# Fitting a helical minibinder to TabA

The surface this binder covers on TabA, a bacterial toxin-antitoxin biofilm protein, is a stretch of beta strands bordered by loops, with aromatic, aliphatic and charged side chains close together. The binder has 71 residues and three helices. All structures and binding outcomes here come from prediction rather than experiment.

Target sequence: MVIDTLDNAHRYECLHPRFKAAFDFLRNPSVNELPAGRTDLAGDALFALTQSYETRPIQEGKLEAHRRYIDIQFLVDGEEFVGYAPLTNQKVSAPHDDAKDIAFYEGEAWFTLLRKNMFAIFFPQDAHLPSRHTDKPSAVKKIVLKIAVSS

Starting binder: NLTEEEIIELLKEELIEEMEELLDQFKRFFTEEEIEEMYEKFKEKIENAENVEEAEEAYKEFQSELSFGLA

The predicted pose of the binder on its target:
């Protein structure tokens, strides 16, 4: 797992061949104006999901992980708590859904705050619990880059 | 000049067209049944809106439901 600001993203570009293209997309100010939806950078090998939502209580979420994609979750506006735990021996709460590339797990998580211009990188071994609040719902605009593990 | 009612109906048509396009962009993540259920649910909410704010709020709910479990 990585959590950092966009200004430091260059430090992580060596971790995958497509990370430079992913972070270059986020560095372009025009992404702040994208509507909700999917943007293809390199088809299924690299795409972005632009999302707008209100945060939900920590207690209502479950740990999730992806097998085929790496997530770069970037906050365009607002703030949210995100939970983290390394995948080890957690009980499966919902089995892997091939279409959504997601499985859910029971277990405790470490929570941290993700704010505007920050990103998190979640690899397949990184269980995460995004989009949370501790007090009241707040509006978030987020871009999730999906990077295929094997491209 | 368009009346307020005519403006609201044009907005509803535009939001439904945008919803159809967004569903097409996300179709690989959902079954045909899930797509149809989301479409019918939110088309009805948009069509039943009494003003611009209600119509736009229904569309925001759709966007949130469509993408929330994919990250």
């Amino acid at each position: 797992m990585v959590i950092d600001t966009l200004d430091n993203a260059h430090r992580y570009e060596c971790l995958h061949p497509r990370f430079k293209a992913a972070f270059d997309f986020l560095r372009n100010p025009s992404v702040n104006e994208l509507p909700a939806g999917r943007t293809d950078l390199a088809g299924d090998a690299l795409f972005a999901l632009t999302q707008s939502y209100e945060t939900r209580p920590i207690q209502e979420g479950k740990l999730e992980a992806h097998r085929r994609y790496i997530d770069i979750q970037f906050l365009v506006d607002g703030e949210e708590f995100v939970g983290y735990a390394p995948l080890t021996n957690q009980k499966v709460s919902a089995p892997h859904d091939d279409a959504k590339d997601i499985a859910f797990y029971e277990g405790e998580a470490w929570f941290t705050l993700l704010r505007k211009n920050m990103f998190a990188i979640f690899f397949p071994q990184d269980a995460h619990l995004p989009s949370r609040h501790t007090d009241k719902p707040s509006a978030v605009k987020k871009i999730v880059l999906k990077i295929a593990v094997s491209s | 000049n368009l009346t307020e009612e005519e403006i609201i109906e044009l907005l509803k048509e535009e939001l439904i067209e945008e919803m159809e396009e967004l569903l097409d962009q996300f179709k690989r993540f959902f079954t045909e049944e899930e797509i149809e259920e989301m479409y019918e649910k939110f088309k009805e909410k948009i069509e039943n809106a009494e003003n611009v704010e209600e119509a736009e709020e229904a569309y925001k709910e759709f966007q949130s439901e469509l993408s929330f479990g994919l990250a």

Each candidate modifies the working design, meaning the best so far, and is compared with it. Residues belong to the binder unless marked as TabA's or the target's.

## Candidate 1

Problem: What does p.Phe29Trp do in the first helix?

Solution: It is predicted to boost binding greatly. Phe29 rests against target Phe47; tryptophan keeps that contact and also reaches target Arg38 and Lys100. Its broader ring probably suits the long hydrocarbon stems of these basic side chains. Trp29 joins the working design.

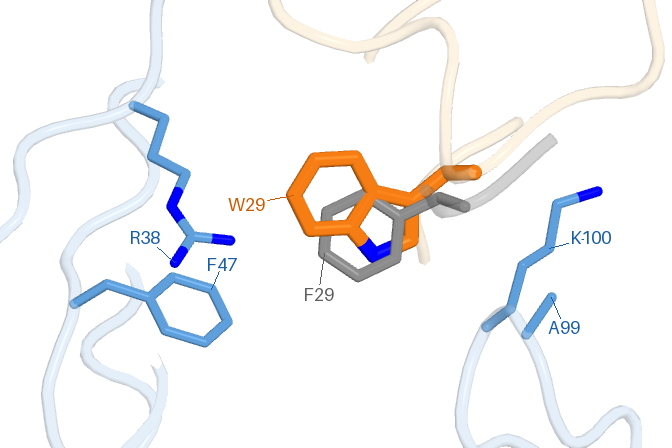
The p.Phe29Trp swap, old side chain gray and new orange, with target Arg38, Phe47, Ala99 and Lys100 in blue. In every panel, a dashed line is a polar contact in that particular model; the text follows the consensus of the predictions, so the two can differ.

## Candidate 2

Problem: How does p.Leu22Phe fare, earlier in that helix?

Solution: This swap is predicted to diminish binding sharply. Leu22 meets target Ala36, and phenylalanine adds target Gly37. The binder's tail gains contacts, but Ser64 and Ser67 lose hydrogen bonds to TabA's backbone, suggesting that the bulkier ring disturbs the fit elsewhere. Leu22 stays.

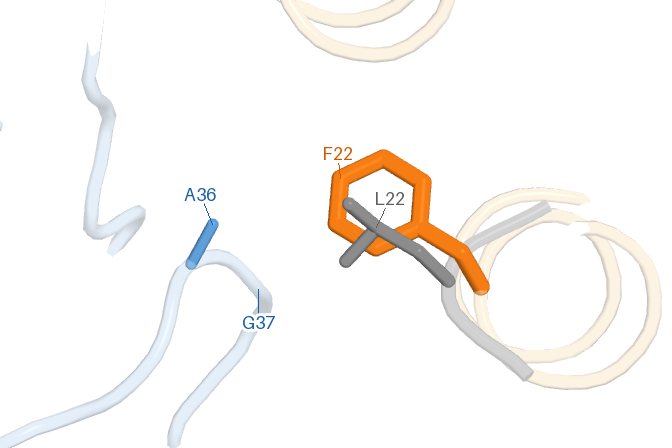
The p.Leu22Phe swap beside target Ala36 and Gly37.

## Candidate 3

Problem: What follows from p.Leu22Ser/p.Gly69Tyr?

Solution: Predicted binding is greatly diminished. Leu22 had covered target Ala36, while Gly69, in the third helix, grazed target Lys100. The variant cannot be placed reliably, so lost hydrophobic contact and crowding by tyrosine are only possible explanations. Neither swap is kept.

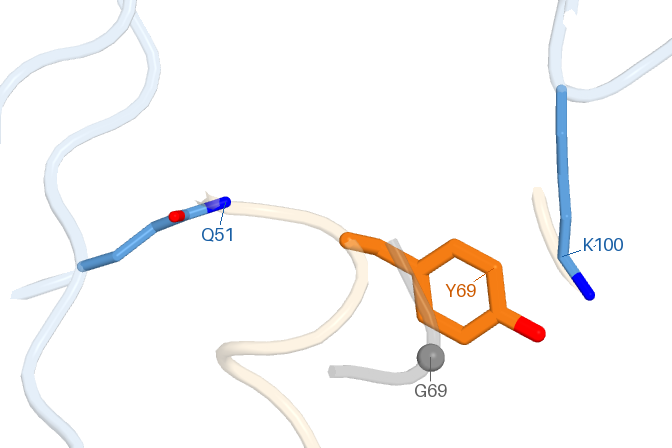
The p.Gly69Tyr swap, overlaid on the earlier pose, near target Gln51 and Lys100.

## Candidate 4

Problem: How does the first helix respond to p.Gln25Glu/p.Phe26Ile?

Solution: The pair is predicted to diminish binding severely and is dropped. Gln25 hydrogen-bonds to the backbone of target Arg38, and Phe26 lies over target Gly37 and Leu49. The new arrangement is uncertain, but glutamate lacks glutamine's hydrogen-bond donor, and branched isoleucine may cover the strands less well than a flat ring.

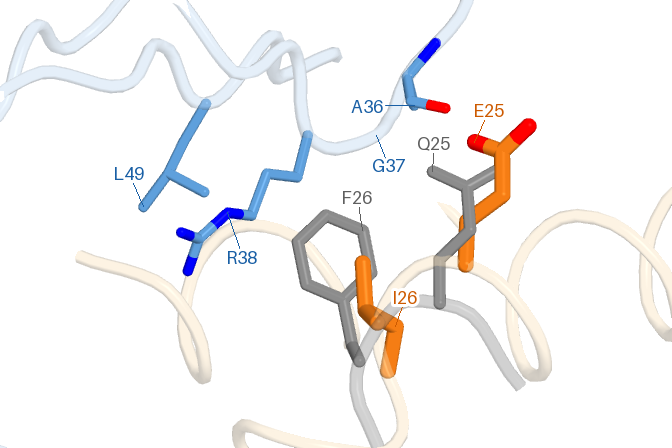
The p.Gln25Glu/p.Phe26Ile swaps with target Gly37, Arg38 and Leu49.

## Candidate 5

Problem: What is the effect of p.Arg28His/p.Phe30Gln/p.Phe68Gln?

Solution: Together they greatly diminish predicted binding, and none is retained. Arg28 normally forms a salt bridge with target Asp44, loop residue Phe30 leans on target Lys100, and Phe68 in the third helix meets target Tyr53, Arg56 and Ser131. No dependable pose emerges; losing the charge or either ring could matter.

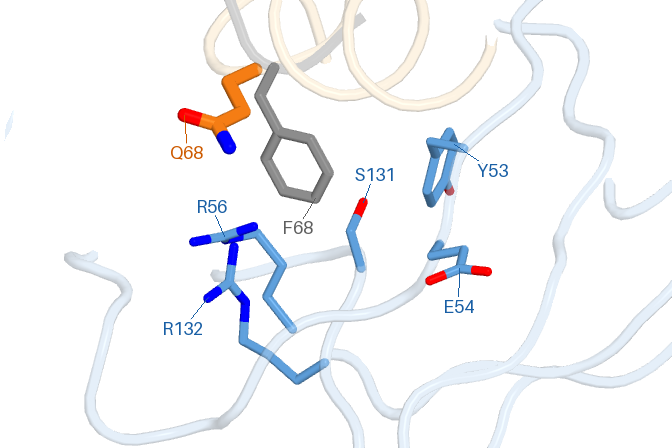
The p.Phe68Gln swap among target Tyr53, Arg56 and Ser131.

## Candidate 6

Problem: What does p.Gln63Glu/p.Phe68Tyr do in the third helix?

Solution: It is predicted to diminish binding steeply. Gln63 only brushes target Ala36 and Ser52, whereas Phe68 is closely engaged. Tyrosine's extra hydroxyl may fit poorly there, although the swaps are not separated and the new contacts are uncertain. Both are discarded.

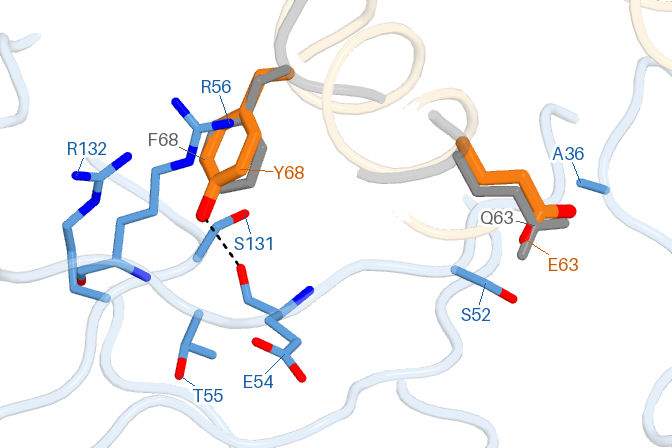
The p.Gln63Glu/p.Phe68Tyr swaps with target Ala36, Ser52, Arg56 and Ser131.

## Candidate 7

Problem: How does p.Ser64Glu alone affect the design?

Solution: Computed binding is much diminished, with no trustworthy placement. Ser64, in the third helix, sits against target Tyr53 and hydrogen-bonds to the backbone of target Glu54. A longer, negative side chain probably suits this close approach to an acidic residue poorly. Serine remains.

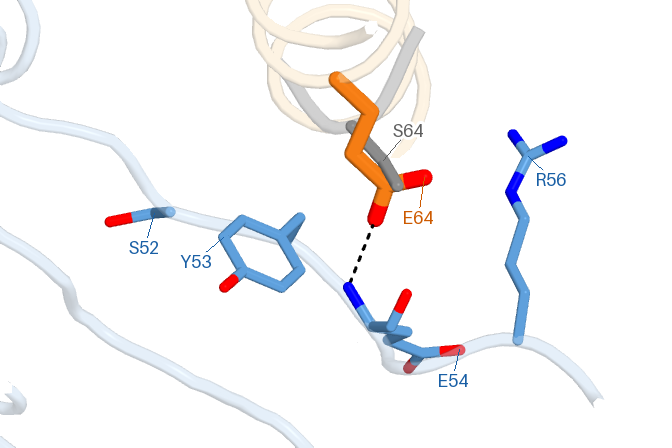
The p.Ser64Glu swap beside target Ser52, Tyr53 and Glu54.

## Candidate 8

Problem: What comes of p.Trp29His/p.Glu34Leu/p.Ser67Ala, one swap per helix?

Solution: The trio is predicted to diminish binding heavily and is set aside. Histidine shrinks the ring spanning target Arg38, Phe47 and Lys100. Leucine cannot form Glu34's salt bridge to that lysine, and alanine lacks the hydroxyl that bonds to target Ser52's backbone. Without a reliable pose, no single loss can be blamed.

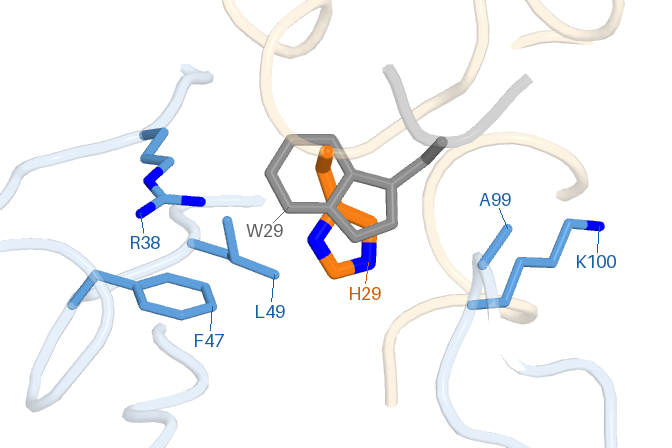
The p.Trp29His swap among target Arg38, Phe47 and Lys100.

## Candidate 9

Problem: Where does p.Leu22Val/p.Phe30Asp lead?

Solution: Predicted binding diminishes sharply, so the working design stands. The binder's position is unresolved, but valine may fall short of target Ala36. Aspartate could in principle pair with target Lys100, yet it gives up the ring that lay against that residue.

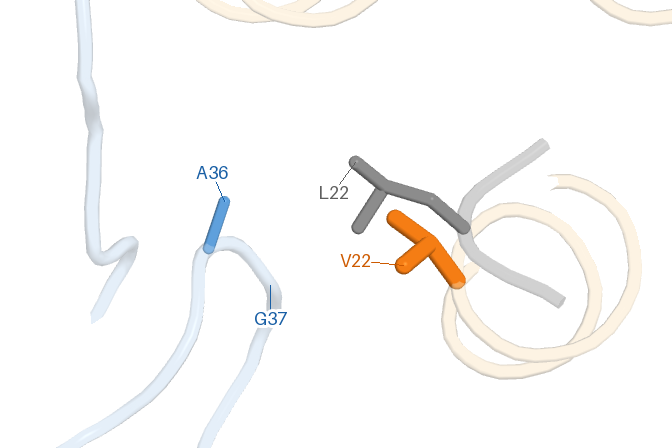
The p.Leu22Val swap near target Ala36 and Gly37.

## Candidate 10

Problem: What happens with p.Phe68His/p.Ala71His, at the binder's C-terminal end?

Solution: The pair is predicted to boost binding. His68 keeps phenylalanine's contacts with target Tyr53 and Arg56, trading target Ser131 for a hydrogen bond to target Glu54's backbone. Where Ala71 hardly reached TabA, His71 hydrogen-bonds to target Glu64, nestles against target Ile102 and Phe104, and bonds through its backbone to target Lys146.

Rings that both pack and hydrogen-bond plausibly suit this partly polar patch, even though Trp29 and Phe30 ease away from target Lys100. Both swaps enter the working design.

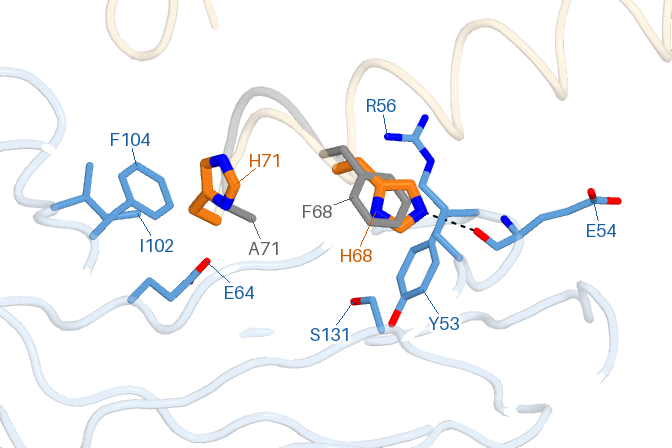
The p.Phe68His/p.Ala71His swaps with target Tyr53, Glu54, Arg56, Glu64, Ile102 and Phe104.

## Candidate 11

Problem: How does the third helix take p.Glu65Pro/p.His68Asn?

Solution: These swaps are predicted to diminish binding greatly, and neither survives. Glu65 merely skims target Arg56, but proline may distort the helix, while asparagine removes the ring lying against target Tyr53 and Arg56. The modelled pose is too uncertain to distinguish these explanations.

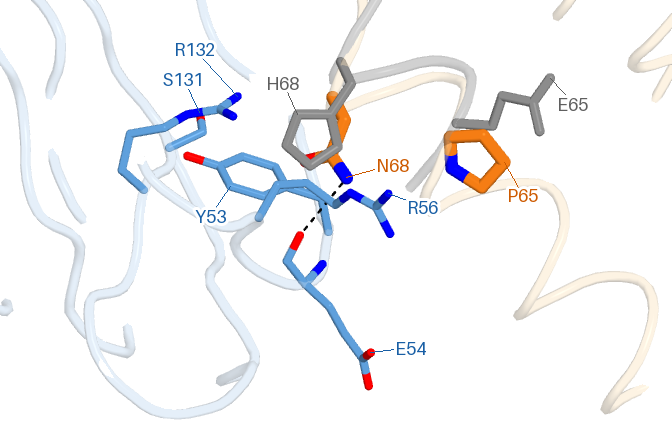
The p.Glu65Pro/p.His68Asn swaps near target Tyr53, Glu54 and Arg56.

## Candidate 12

Problem: What results from p.Phe30Val/p.Glu65Arg?

Solution: Modelled binding is strongly diminished, and the pair is rejected. Before and after, position 30 only grazes target Lys100, as position 65 does target Arg56, so these contacts explain little. Elsewhere, Phe26 loses contact with target Arg38, and Leu70 with target Gln51.

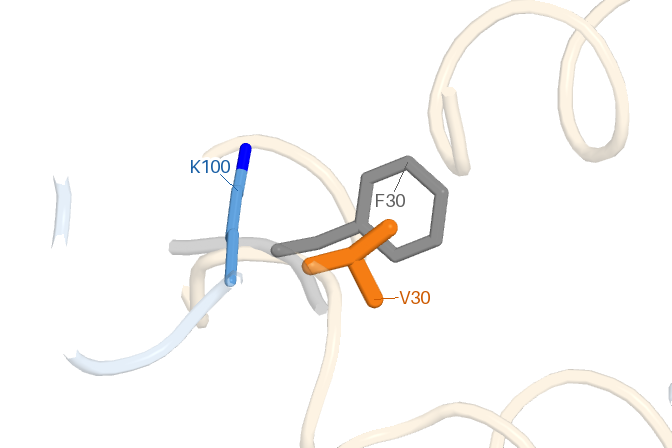
The p.Phe30Val swap beside target Lys100.

## Candidate 13

Problem: What does p.Gln63Trp/p.Ser67Tyr change?

Solution: It is predicted to diminish binding drastically. Gln63 lies at the fringe of the interface, and Ser67 fits closely against target Gln51 and Tyr53. Large rings may hold the helix off this strand, though no credible pose confirms it. The working design is unchanged.

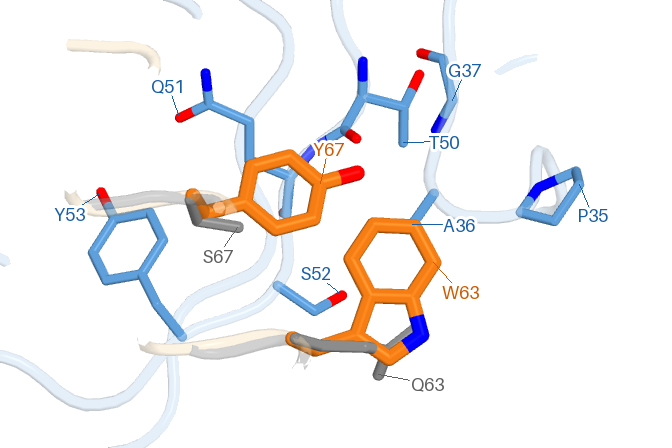
The p.Gln63Trp/p.Ser67Tyr swaps, overlaid on the earlier pose, with target Ala36, Gln51, Ser52 and Tyr53.

## Candidate 14

Problem: How does p.Arg28Lys/p.Glu34Phe fare?

Solution: The combination greatly diminishes predicted binding and is not kept. The salt bridges from Arg28 to target Asp44 and from Glu34 to target Lys100 disappear, neither replacement finds a lasting partner, and the binder shifts. The bridges may help set its orientation; keeping a positive charge at position 28 is insufficient in this pairing.

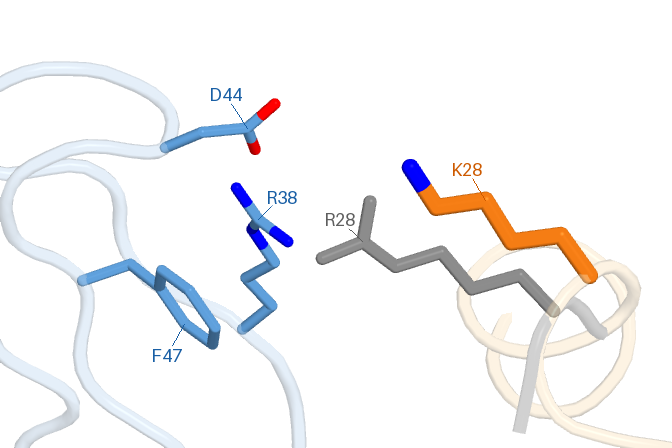
The p.Arg28Lys swap with target Arg38, Asp44 and Phe47.

## Candidate 15

Problem: What is the effect of p.Gln63Glu/p.Ser67Ala/p.His71Met?

Solution: This set is predicted to boost binding. Position 63 stays peripheral. Ala67 gives up the hydrogen bond to target Ser52 but still fits against target Gln51 and Tyr53. Flexible, hydrophobic Met71 leaves histidine's partners for target Tyr53 and Ser131. Trp29 and Phe30 regain target Lys100, while Phe26 releases target Arg38 and Leu70 releases target Gln51.

The gain may reflect better overall seating, and all three swaps are carried forward. Glu63 and Ala67 also appear in candidates 6 and 8, respectively: a group's result does not judge each member.

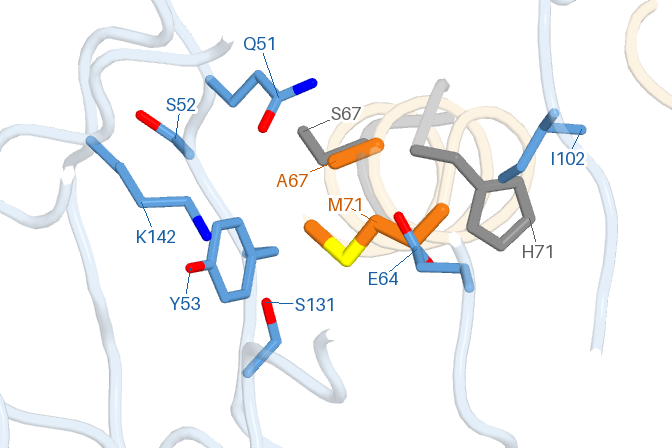
The p.Ser67Ala/p.His71Met swaps with target Gln51, Tyr53, Glu64 and Ser131.

## Candidate 16

Problem: What follows from p.Gln25Asp/p.Ser64Asn/p.Met71His?

Solution: The trio is predicted to diminish binding. Asp25 and Asn64 preserve the hydrogen bonds to TabA's backbone and add packing, while His71 leaves target Tyr53 and Ser131 for target Glu64. However, Trp29, Phe30 and Ala67 lose their respective contacts with target Arg38, Lys100 and Gln51, which may outweigh those gains. None is adopted.

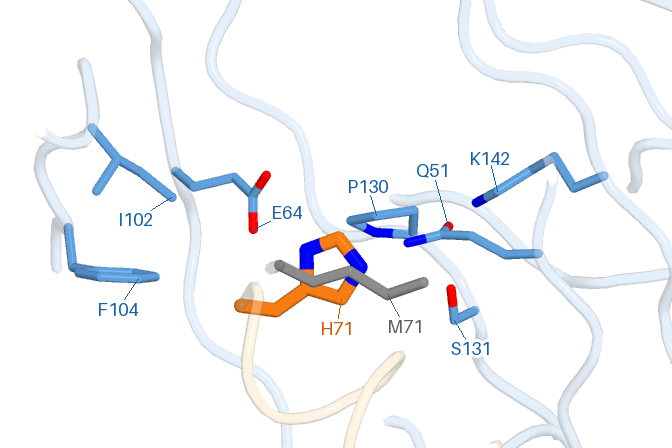
The p.Met71His swap among target Glu64, Ile102, Phe104 and Ser131.

## What the predictions favor

Candidate 15 is the best design overall. Its accumulated swaps, p.Phe29Trp/p.Gln63Glu/p.Ser67Ala/p.Phe68His/p.Ala71Met, are predicted to boost binding greatly over the start, and its interface is modelled with confidence.

Final binder: NLTEEEIIELLKEELIEEMEELLDQFKRWFTEEEIEEMYEKFKEKIENAENVEEAEEAYKEFESELAHGLM

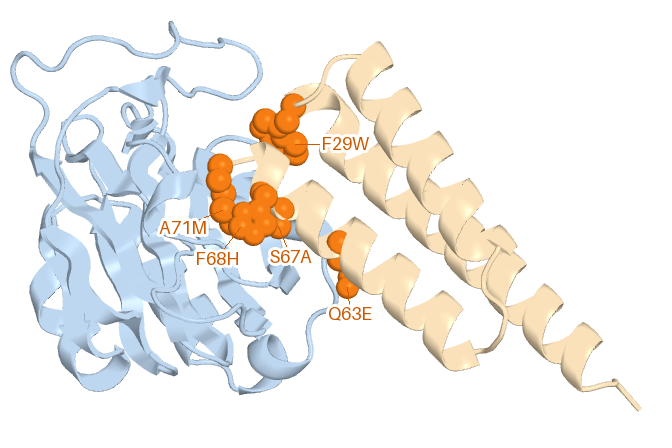
The final complex, with TabA pale blue, the binder pale orange and side chains that differ from the start as orange spheres.

In and around the first helix, the predictions favor hydrophobic cover: medium-sized Leu22 on target Ala36, Phe26 over target Gly37 and Leu49, and Phe30 against target Lys100. A broad ring at position 29, spanning target Arg38, Phe47 and Lys100, is the only gain traced to a single swap. Gln25's hydrogen bond and the salt bridges of Arg28 and Glu34 frame this patch.

Around target Tyr53, they favor a small hydrogen-bonding residue at 64, a small side chain at 67, a compact polar ring at 68 and flexible, hydrophobic methionine at 71, though most of this evidence comes from combined swaps. The clearest things to avoid are phenylalanine at 22 and glutamate at 64. More tentatively, the predictions discourage bulky rings at 63, 67 and 69, proline within the third helix, and giving up the salt bridges or Phe30.